Engineer: One tryptophan stands out on this target. It sits in a strand, among valines, leucines and arginines, and a binder has to decide what to lay against it. The target is a pyridoxamine 5'-phosphate oxidase putative domain-containing protein from Nocardioidaceae, possibly one domain of it.
Target: MTAALVAESARRSRVCWLSYAYDEAGDRVRVEGRLVWHLWHEDALVVLSCPGPAEQVLPGIDRTGRVEVTMRSKDTKGRLLTWTGMVEVVEVGTASWSGHVEALLGVRLNLPDVDAAREDWAEHGIIVRIRPLPAPVG
Starting binder, 72 residues: QNFSFLDLFNADEEVLGAFLNFISKVQSFKRKSKDSKKAIKAAVKDFKKKLKKHKLTPEEMKVLEKAIEAVV

Folding the sequences together gives this model.
């Protein structure tokens, strides 16, 4: 599995499946195969979690360090590609936040009020970057 | 038995997008109302109506019916 295959597969698709775990109230909670919207941006998978009628809520995504990403391979429609990524939370109020918001808005053609979306995402949203880790070394 | 959303891996991306919007609606209804059953039933009906445009096979429709059941 090459970094080029991951990047091209993520760039050519709009949805993927996330699997991860996080701690809540002393329990280890697992999210398995959660279908999400994504964007490939600056060598990372960008995912927004926001409680809105046109958005998705990803519990604990800001408290997990790693996710497994499953997506369609660019090489075959029926072949899935699964890779592990390191999760970085984008900090609200930074230039990075603003850049990621604009990139996400650029692909969200159905939003009737982009100014309202910017405000809503800043107040209630979480943006993460999921950067591919190299294949495991034995 | 538990349904896996990975069972949708062969669906057209436009169908997957419509399904994601459906999930968002159901989550929003459940968050905002104690009695969301009627709104969820209406959302299911609306989603199934949208699926008719995609002329899904009976087998594809079966997978999506299971996916709907897992969401509601």
């Amino acid at each position: 599995m090459t970094a080029a295959l991951v990047a091209e597969s993520a760039r050519r698709s709009r949805v993927c499946w996330l699997s991860y775990a996080y701690d809540e109230a002393g329990d280890r909670v697992r999210v398995e195969g959660r279908l999400v919207w994504h964007l490939w941006h600056e060598d990372a998978l960008v995912v927004l979690s926001c409680p809105g009628p046109a958005e998705q809520v990803l519990p604990g995504i800001d408290r997990t360090g790693r996710v497994e990403v499953t997506m369609r391979s660019k090489d075959t429609k029926g072949r899935l590609l699964t890779w592990t990524g390191m999760v970085e939370v984008v900090e609200v109020g930074t230039a990075s936040w603003s850049g990621h918001v604009e990139a996400l808005l650029g692909v969200r053609l159905n939003l009737p009020d982009v100014d309202a979306a910017r405000e809503d995402w800043a107040e209630h949203g979480i943006i993460v970057r999921i950067r591919p880790l190299p294949a495991p070394v034995g | 038995q538990n349904f896996s959303f990975l069972d949708l891996f062969n669906a057209d991306e436009e169908v997957l997008g419509a399904f994601l919007n459906f999930i968002s609606k159901v989550q929003s209804f459940k968050r905002k109302s104690k009695d969301s059953k009627k709104a969820i039933k209406a959302a299911v009906k609306d989603f199934k109506k949208k699926l008719k445009k995609h002329k899904l096979t009976p087998e594809e429709m079966k997978v999506l019916e299971k996916a709907i059941e897992a969401v509601v």
How does the binder meet that tryptophan?

Analyst: It is the target's Trp17. In the starting model, Phe5 in the binder's first loop makes a backbone hydrogen bond to it, while Leu6 in that loop and Leu16 on the first helix lie against it. Further along the helix, Leu20 sits over the target's Val15, Leu35, Val36 and Trp37. The structures here are computed, and so are the verdicts on binding: no measured affinity supports any of them.

Engineer: I'm curious whether A11D + L20I + R31V leaves the target bound more firmly than the starting design does.

Analyst: In the loop, Ala11 gives a backbone hydrogen bond to the target's Arg72. On the helix, Leu20 covers the patch just described and Arg31 rests on Pro51. The prediction is no, less firmly, and the starting design remains the running best. The new side chains have no reliably modelled position. An acid near Arg72 might have looked welcome on charge alone, so the contacts don't explain the loss, and three substitutions at once leave the blame unassigned.

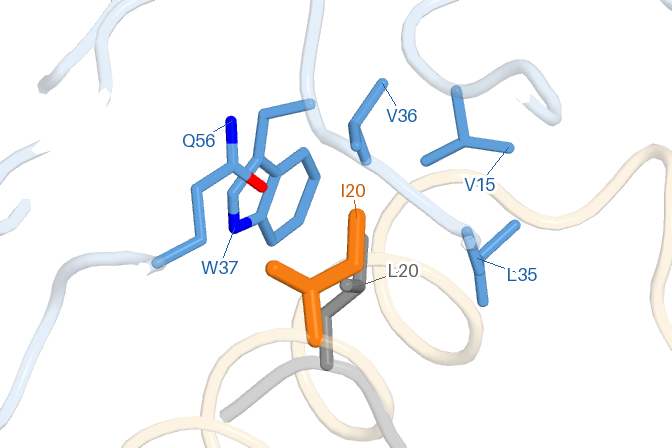
Close-up of L20I laid onto the earlier design's pose, with the old side chain gray, the new one orange and target residues Val15, Leu35, Val36, Trp37 and Gln56 blue. These views use one predicted model apiece and draw its polar contacts as dashes; the text counts only contacts that most of the models share.

Engineer: I was wondering whether you might tell me if L6K + L20Q makes this a weaker binder.

Analyst: Leu6 touches the target's Trp17 and Thr70, and Leu20 covers Val15, Leu35, Val36 and Trp37. Yes, a weaker binder is predicted, and the running best is unchanged. Neither new side chain can be placed with confidence. A likely reason is polarity: a charged lysine and a polar glutamine replace two greasy side chains facing a largely nonpolar surface. The pair can't be separated.

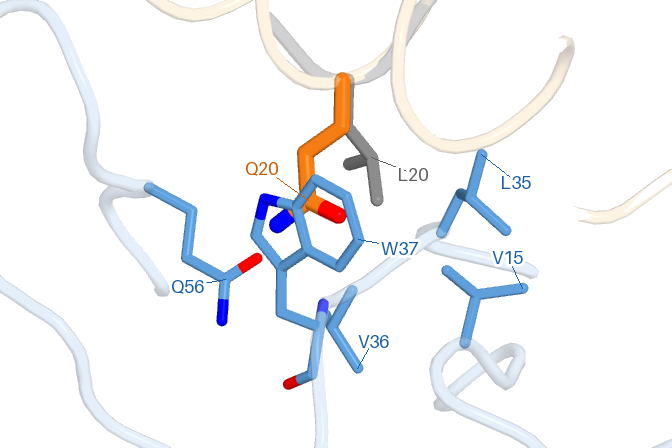
Close-up of L20Q laid onto the earlier design's pose, near target residues Val15, Leu35, Val36, Trp37 and Gln56.

Engineer: Is the L6M + L16F variant a stronger binder? Both positions stay hydrophobic.

Analyst: Leu6 meets the target's Trp17 and Thr70, and Leu16 meets Val15 and Trp17. No, it's predicted to be a weaker binder, so both leucines stay. The model gives no dependable placement for either replacement. Since greasiness is kept, size or shape may be what matters, phenylalanine being bulkier than leucine, but nothing here shows which substitution does the harm.

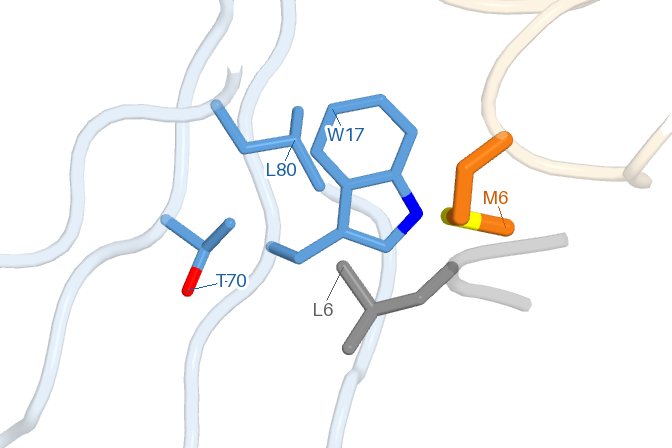
Close-up of L6M laid onto the earlier design's pose, near target residues Trp17, Thr70 and Leu80.

Engineer: How would you characterise the impact of A11T + L16I + L20D on the bound state?

Analyst: The old residues are Ala11, with its backbone hydrogen bond to the target's Arg72; Leu16, against Val15 and Trp17; and Leu20, over Val15, Leu35, Val36 and Trp37. The bound state is predicted to be destabilised, and the design is set aside. Where the new side chains go is uncertain. The aspartate is a plausible culprit, because it puts a negative charge where leucine faced nonpolar side chains, but the other two changes could contribute.

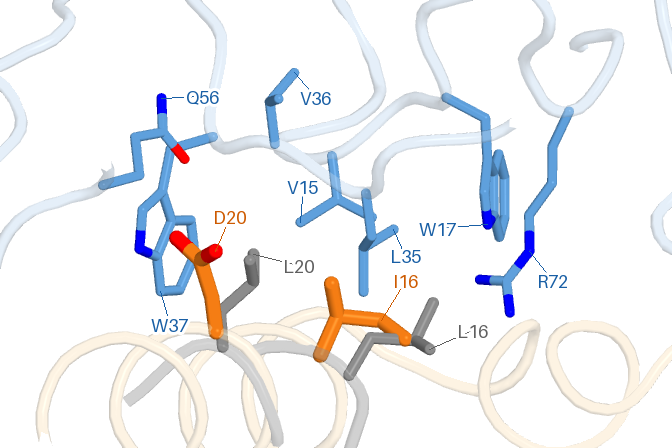
Close-up of L20D and L16I laid onto the earlier design's pose, near target residues Val15, Trp17, Leu35, Val36, Trp37, Gln56 and Arg72.

Engineer: I'd like your insight on L20I by itself. Does it hold the target more firmly than the running best?

Analyst: Leu20 starts from the same four contacts: the target's Val15, Leu35, Val36 and Trp37. The prediction is no, just as firmly, and the running best keeps its leucine. Ile20 holds all four contacts and adds Gln56, while the binder's Ser24 loses its touch on Ala54. Leucine and isoleucine are equally greasy and the same size, which probably explains the tie. It also makes L20I an unlikely cause of the first triple's loss.

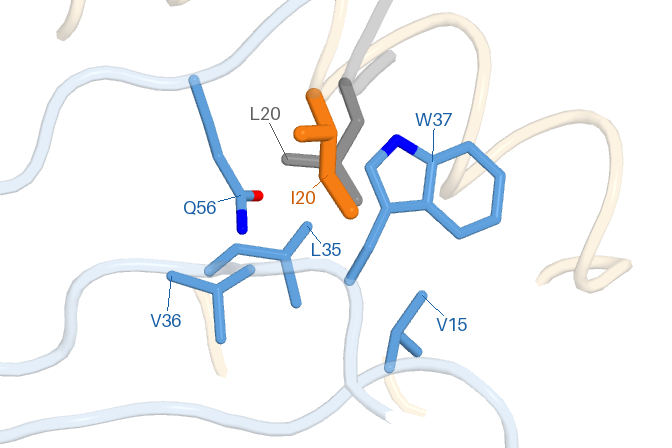
Close-up of L20I near target residues Val15, Leu35, Val36, Trp37 and Gln56.

Engineer: Does E13L make it a weaker binder of the target?

Analyst: Glu13 opens the helix. It lies against the target's Ser13 and Arg14, and its side chain hydrogen-bonds to Arg14's backbone. Yes, a weaker binder, by prediction, and Glu13 stays. Leu13 has no trustworthy modelled position. Leucine can neither make that hydrogen bond nor offer a negative charge beside an arginine, which probably accounts for the loss.

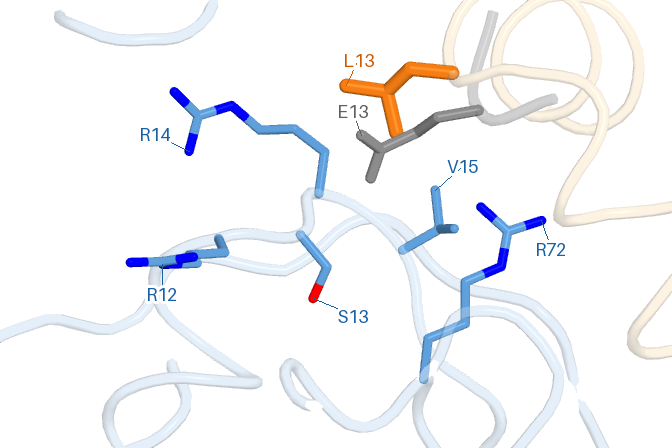
Close-up of E13L laid onto the earlier design's pose, near target residues Arg12, Ser13, Arg14, Val15 and Arg72.

Engineer: Is the F3N variant a stronger binder? Position 3 is near the start of the loop.

Analyst: Phe3 has no lasting contact with the target. Yes, stronger, and by a large predicted margin, so F3N is carried forward into a new running best. Asn3 only grazes the target's Glu32 and Gly33, while the binder's Leu16 now also reaches Leu35. Replacing a greasy ring that had nothing to rest on with a polar side chain may help, but contacts this light don't explain so large a gain.

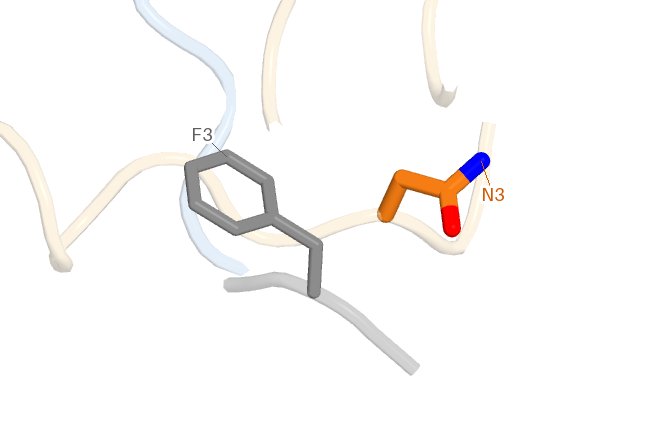
Close-up of F3N, with the old binder laid onto the new pose; no target residue is close enough to be drawn.

Engineer: On that background, what is the impact of E13K + L16F + Q27V on the bound state?

Analyst: Glu13 still touches the target's Ser13 and Arg14 and hydrogen-bonds to Arg14's backbone. Leu16 covers Val15, Trp17 and Leu35, and Gln27, further along the helix, rests on Glu55. The bound state is predicted to be strongly destabilised, and the running best stands. None of the three replacements settles into a confident position. Lysine brings positive charge towards Arg14, a probable penalty, though its share can't be isolated.

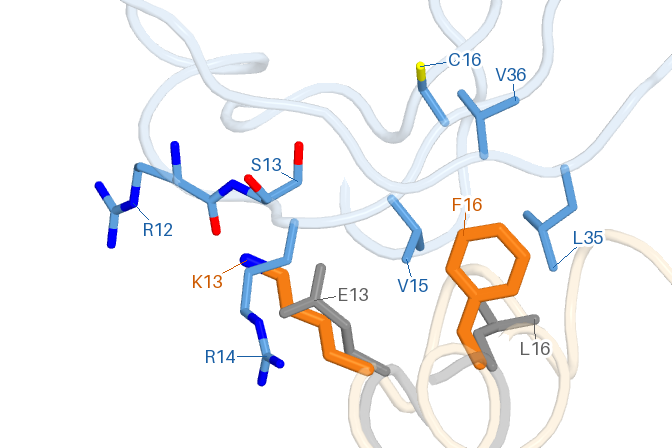
Close-up of L16F and E13K laid onto the earlier design's pose, near target residues Arg12, Ser13, Arg14, Val15, Cys16, Leu35 and Val36.

Engineer: I'm curious about L6F + A11D + R31V. Is the target held more firmly than by the running best?

Analyst: Leu6 lies on the target's Trp17 and Thr70, Ala11 keeps its backbone hydrogen bond to Arg72, and Arg31 touches Pro51 and forms a salt bridge with Glu55. The prediction is no, far less firmly, and nothing is carried forward. The new side chains' positions are unresolved. Valine has no charge with which to pair with Glu55, so losing that salt bridge is one likely cost among three changes.

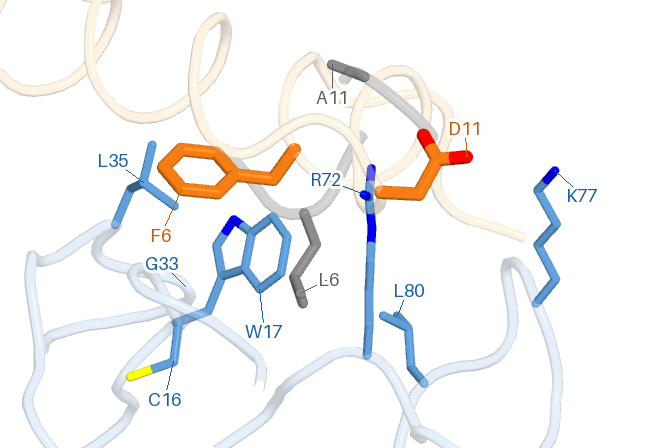
Close-up of L6F and A11D laid onto the earlier design's pose, near target residues Cys16, Trp17, Gly33, Leu35, Arg72, Lys77 and Leu80.

Engineer: Would L6M + F9G + D12N, all in the loop, give a weaker binder?

Analyst: Leu6 touches the target's Trp17 and Thr70. Phe9 hydrogen-bonds to Arg72 through its backbone and lays its ring on Leu80, while Asp12 just brushes Arg72. Yes, a far weaker binder is predicted, and the running best holds. Met6 keeps its predecessor's contacts and adds Gly33, Gly9 keeps only the backbone hydrogen bond, and Asn12 still brushes Arg72. Leu16 loses Leu35. Glycine has no side chain to cover Leu80, which may matter most, but the three came together.

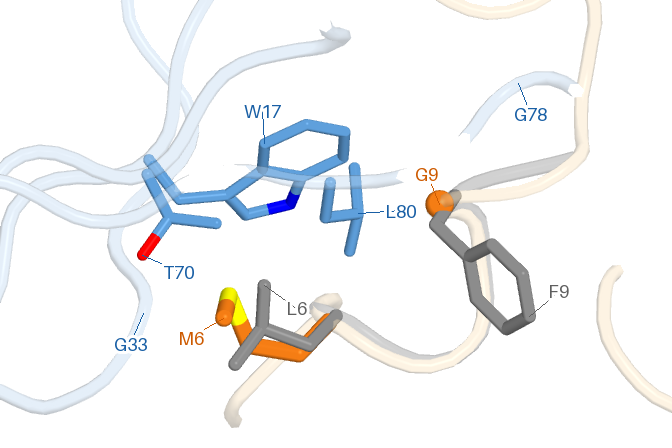
Close-up of L6M and F9G near target residues Trp17, Gly33, Thr70, Gly78 and Leu80.

Engineer: Is the I23Q + S24A + Q27E variant a stronger binder? These all sit on the helix.

Analyst: Ile23 has no lasting target contact. Ser24 lies by the target's Glu55 and hydrogen-bonds to its backbone, and Gln27 also rests on Glu55. Yes, stronger, by a plain predicted margin, and all three substitutions join the running best. Glu27 forms a salt bridge with Arg34, Gln23 skims Arg34 and Leu35, and Ala24 touches Ala54 and Glu55. Elsewhere, Phe9 reaches Trp17, and Glu13 gains a hydrogen bond to Ser13 and a salt bridge with Arg72 while easing off Arg14. The new opposite-charge pair at position 27 is a reasonable explanation, not an isolated one.

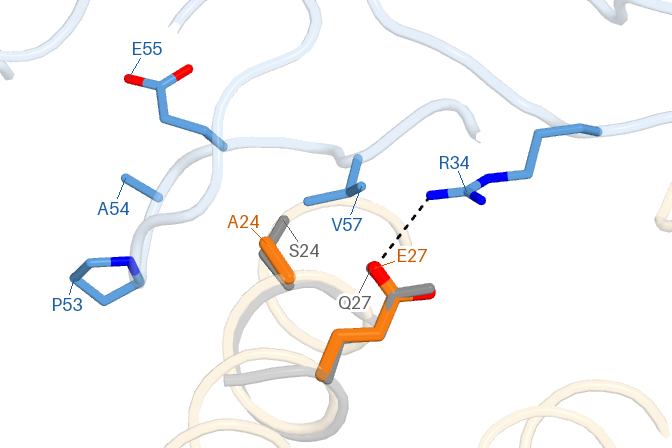
Close-up of S24A and Q27E near target residues Arg34, Pro53, Ala54, Glu55 and Val57.

Engineer: How does N10Q affect the bound state?

Analyst: Asn10, in the loop, makes only glancing contact with the target's Gly78. The bound state is predicted to be strongly destabilised, so Asn10 remains. Gln10 can't be placed reliably. The side chain is longer but has the same chemistry, so size may be the problem, yet so faint a contact doesn't explain so large a loss.

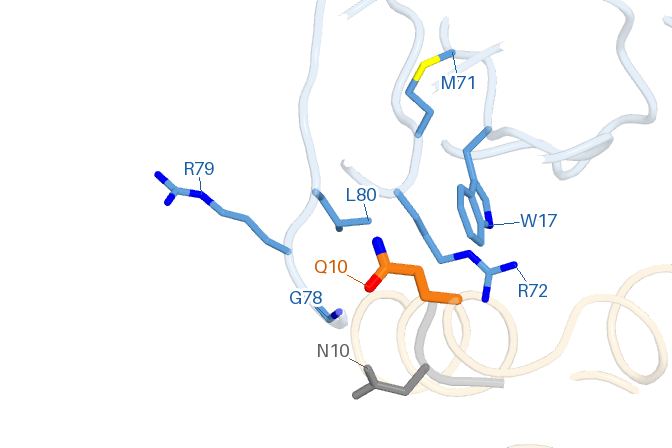
Close-up of N10Q laid onto the earlier design's pose, near target residues Trp17, Met71, Arg72, Gly78, Arg79 and Leu80.

Engineer: Does S4K leave the target more firmly bound than the running best does?

Analyst: Ser4 lightly touches the target's Glu32 and Gly33. The prediction is no, far less firmly, and Ser4 stays. Lys4 finds no lasting contact, despite the acid nearby, and the whole pose moves. Asn3 now touches Arg79 and hydrogen-bonds to its backbone, and Asp7 meets Arg72, but Phe5 loses its backbone hydrogen bond to Trp17 and Phe9 comes away from Trp17 and Gly78. Losing hold of that tryptophan fits the result.

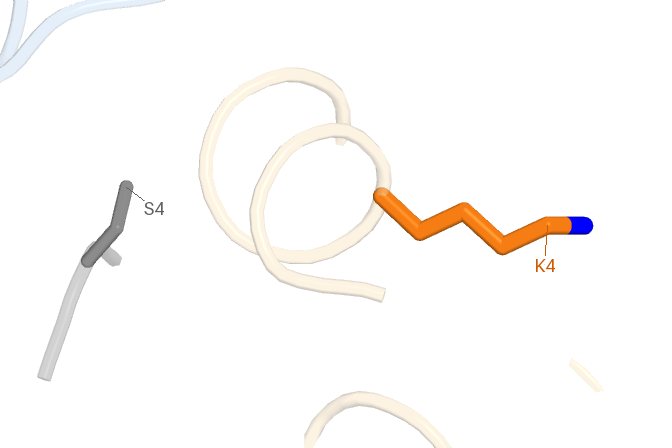
Close-up of S4K, with the old binder laid onto the new pose; no target residue is close enough to be drawn.

Engineer: And L16V alone, is that a weaker binder?

Analyst: Leu16 covers the target's Val15, Trp17 and Leu35. Yes, far weaker, by prediction, and the leucine is kept. Val16's position is uncertain. Valine is greasy but smaller, so it probably fills less of the space over those three residues.

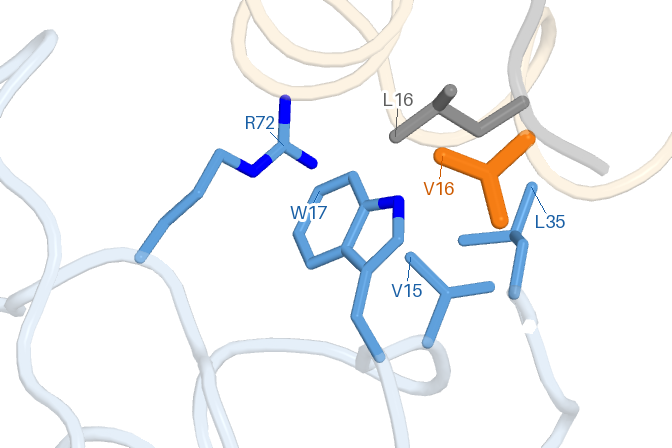
Close-up of L16V laid onto the earlier design's pose, near target residues Val15, Trp17, Leu35 and Arg72.

Engineer: Is the L16R variant a stronger binder, then? It is longer rather than shorter.

Analyst: The contacts at stake are the same: the target's Val15, Trp17 and Leu35. No, it's predicted to be a far weaker binder, and Leu16 stays again. Arg16 has no confident placement either. A positive charge is a poor match for that greasy patch, and the target already has arginines nearby.

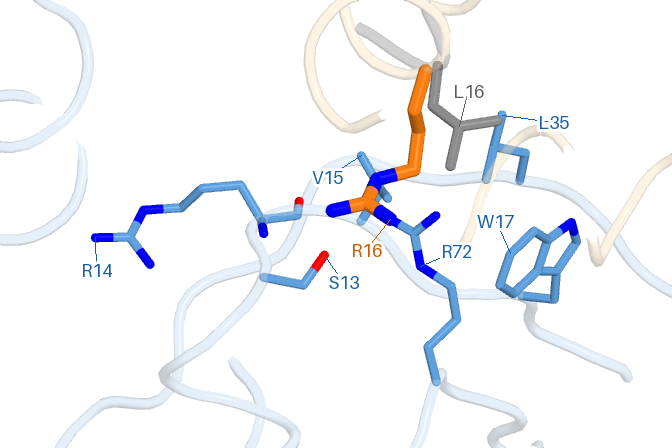
Close-up of L16R laid onto the earlier design's pose, near target residues Ser13, Arg14, Val15, Trp17, Leu35 and Arg72.

Engineer: How would you characterise S4N + L20I?

Analyst: Ser4 grazes the target's Glu32 and Gly33, and Leu20 covers Val15, Leu35, Val36 and Trp37. The bound state is predicted to be plainly stabilised, and both substitutions enter the running best. Asn4 now rests on Glu32, and Ile20 keeps all four contacts. Asn21 gains a hydrogen bond to Trp37, Glu13 touches Val15, and Gln23 settles on Arg34. In exchange, Phe9 leaves Gly78, and Glu13 gives up its links to Ser13's side chain and Arg72. L20I alone was neutral on the starting design, which hints at S4N, but neither is tested alone on this background.

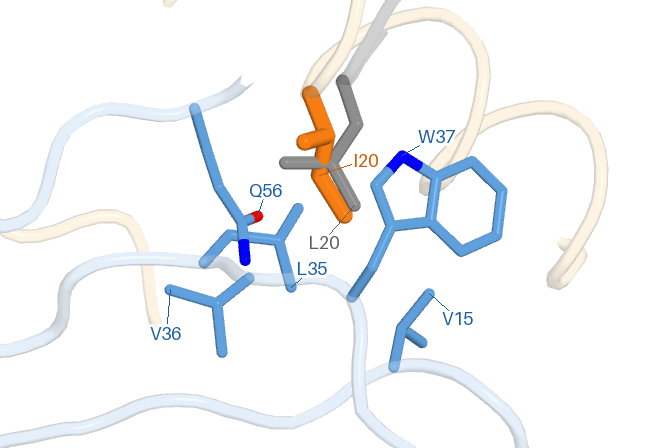
Close-up of L20I near target residues Val15, Leu35, Val36, Trp37 and Gln56.

Engineer: Which design comes out on top, and what does it carry?

Analyst: This latest one, with F3N + S4N + L20I + I23Q + S24A + Q27E. It is predicted to bind far better than the start.
Final design: QNNNFLDLFNADEEVLGAFINFQAKVESFKRKSKDSKKAIKAAVKDFKKKLKKHKLTPEEMKVLEKAIEAVV

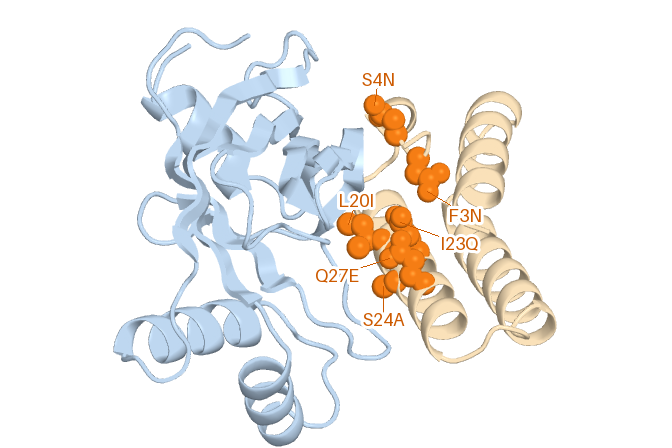
The whole final complex, target pale blue and binder pale orange, with the side chains that differ from the start as orange spheres.

Engineer: So what does this target want from a binder?

Analyst: The predictions favor a greasy core on the helix. Position 16 wants leucine over the target's Val15, Trp17 and Leu35: valine and arginine each fail alone, and isoleucine and phenylalanine appear only in losing combinations. Position 20 accepts leucine or isoleucine, while glutamine and aspartate appear only in losing combinations.

Around that core, charge should complement the target. Glutamate suits position 13, beside Arg14; leucine there is worse, and lysine belongs to a losing trio. Glutamate at 27 can pair with Arg34, though its benefit arrives alongside I23Q and S24A. Arginine at 31 looks worth keeping near Pro51 and Glu55, since valine appears only in two losing trios.

In the loop, keep Leu6 and Phe9 for the target's Trp17 and its neighbours, and Ala11 for its backbone hydrogen bond to Arg72, remembering that none of these was changed alone. Small polar residues look best at the loop's start: asparagine beats phenylalanine at 3, and asparagine at 4 is in the best design, while lysine there upsets the pose. Asn10 should stay, even though its contacts don't say why.

What to avoid, then, is charge over the greasy patch, positive charge beside the target's arginines, and any change that loosens the loop's hold on Trp17.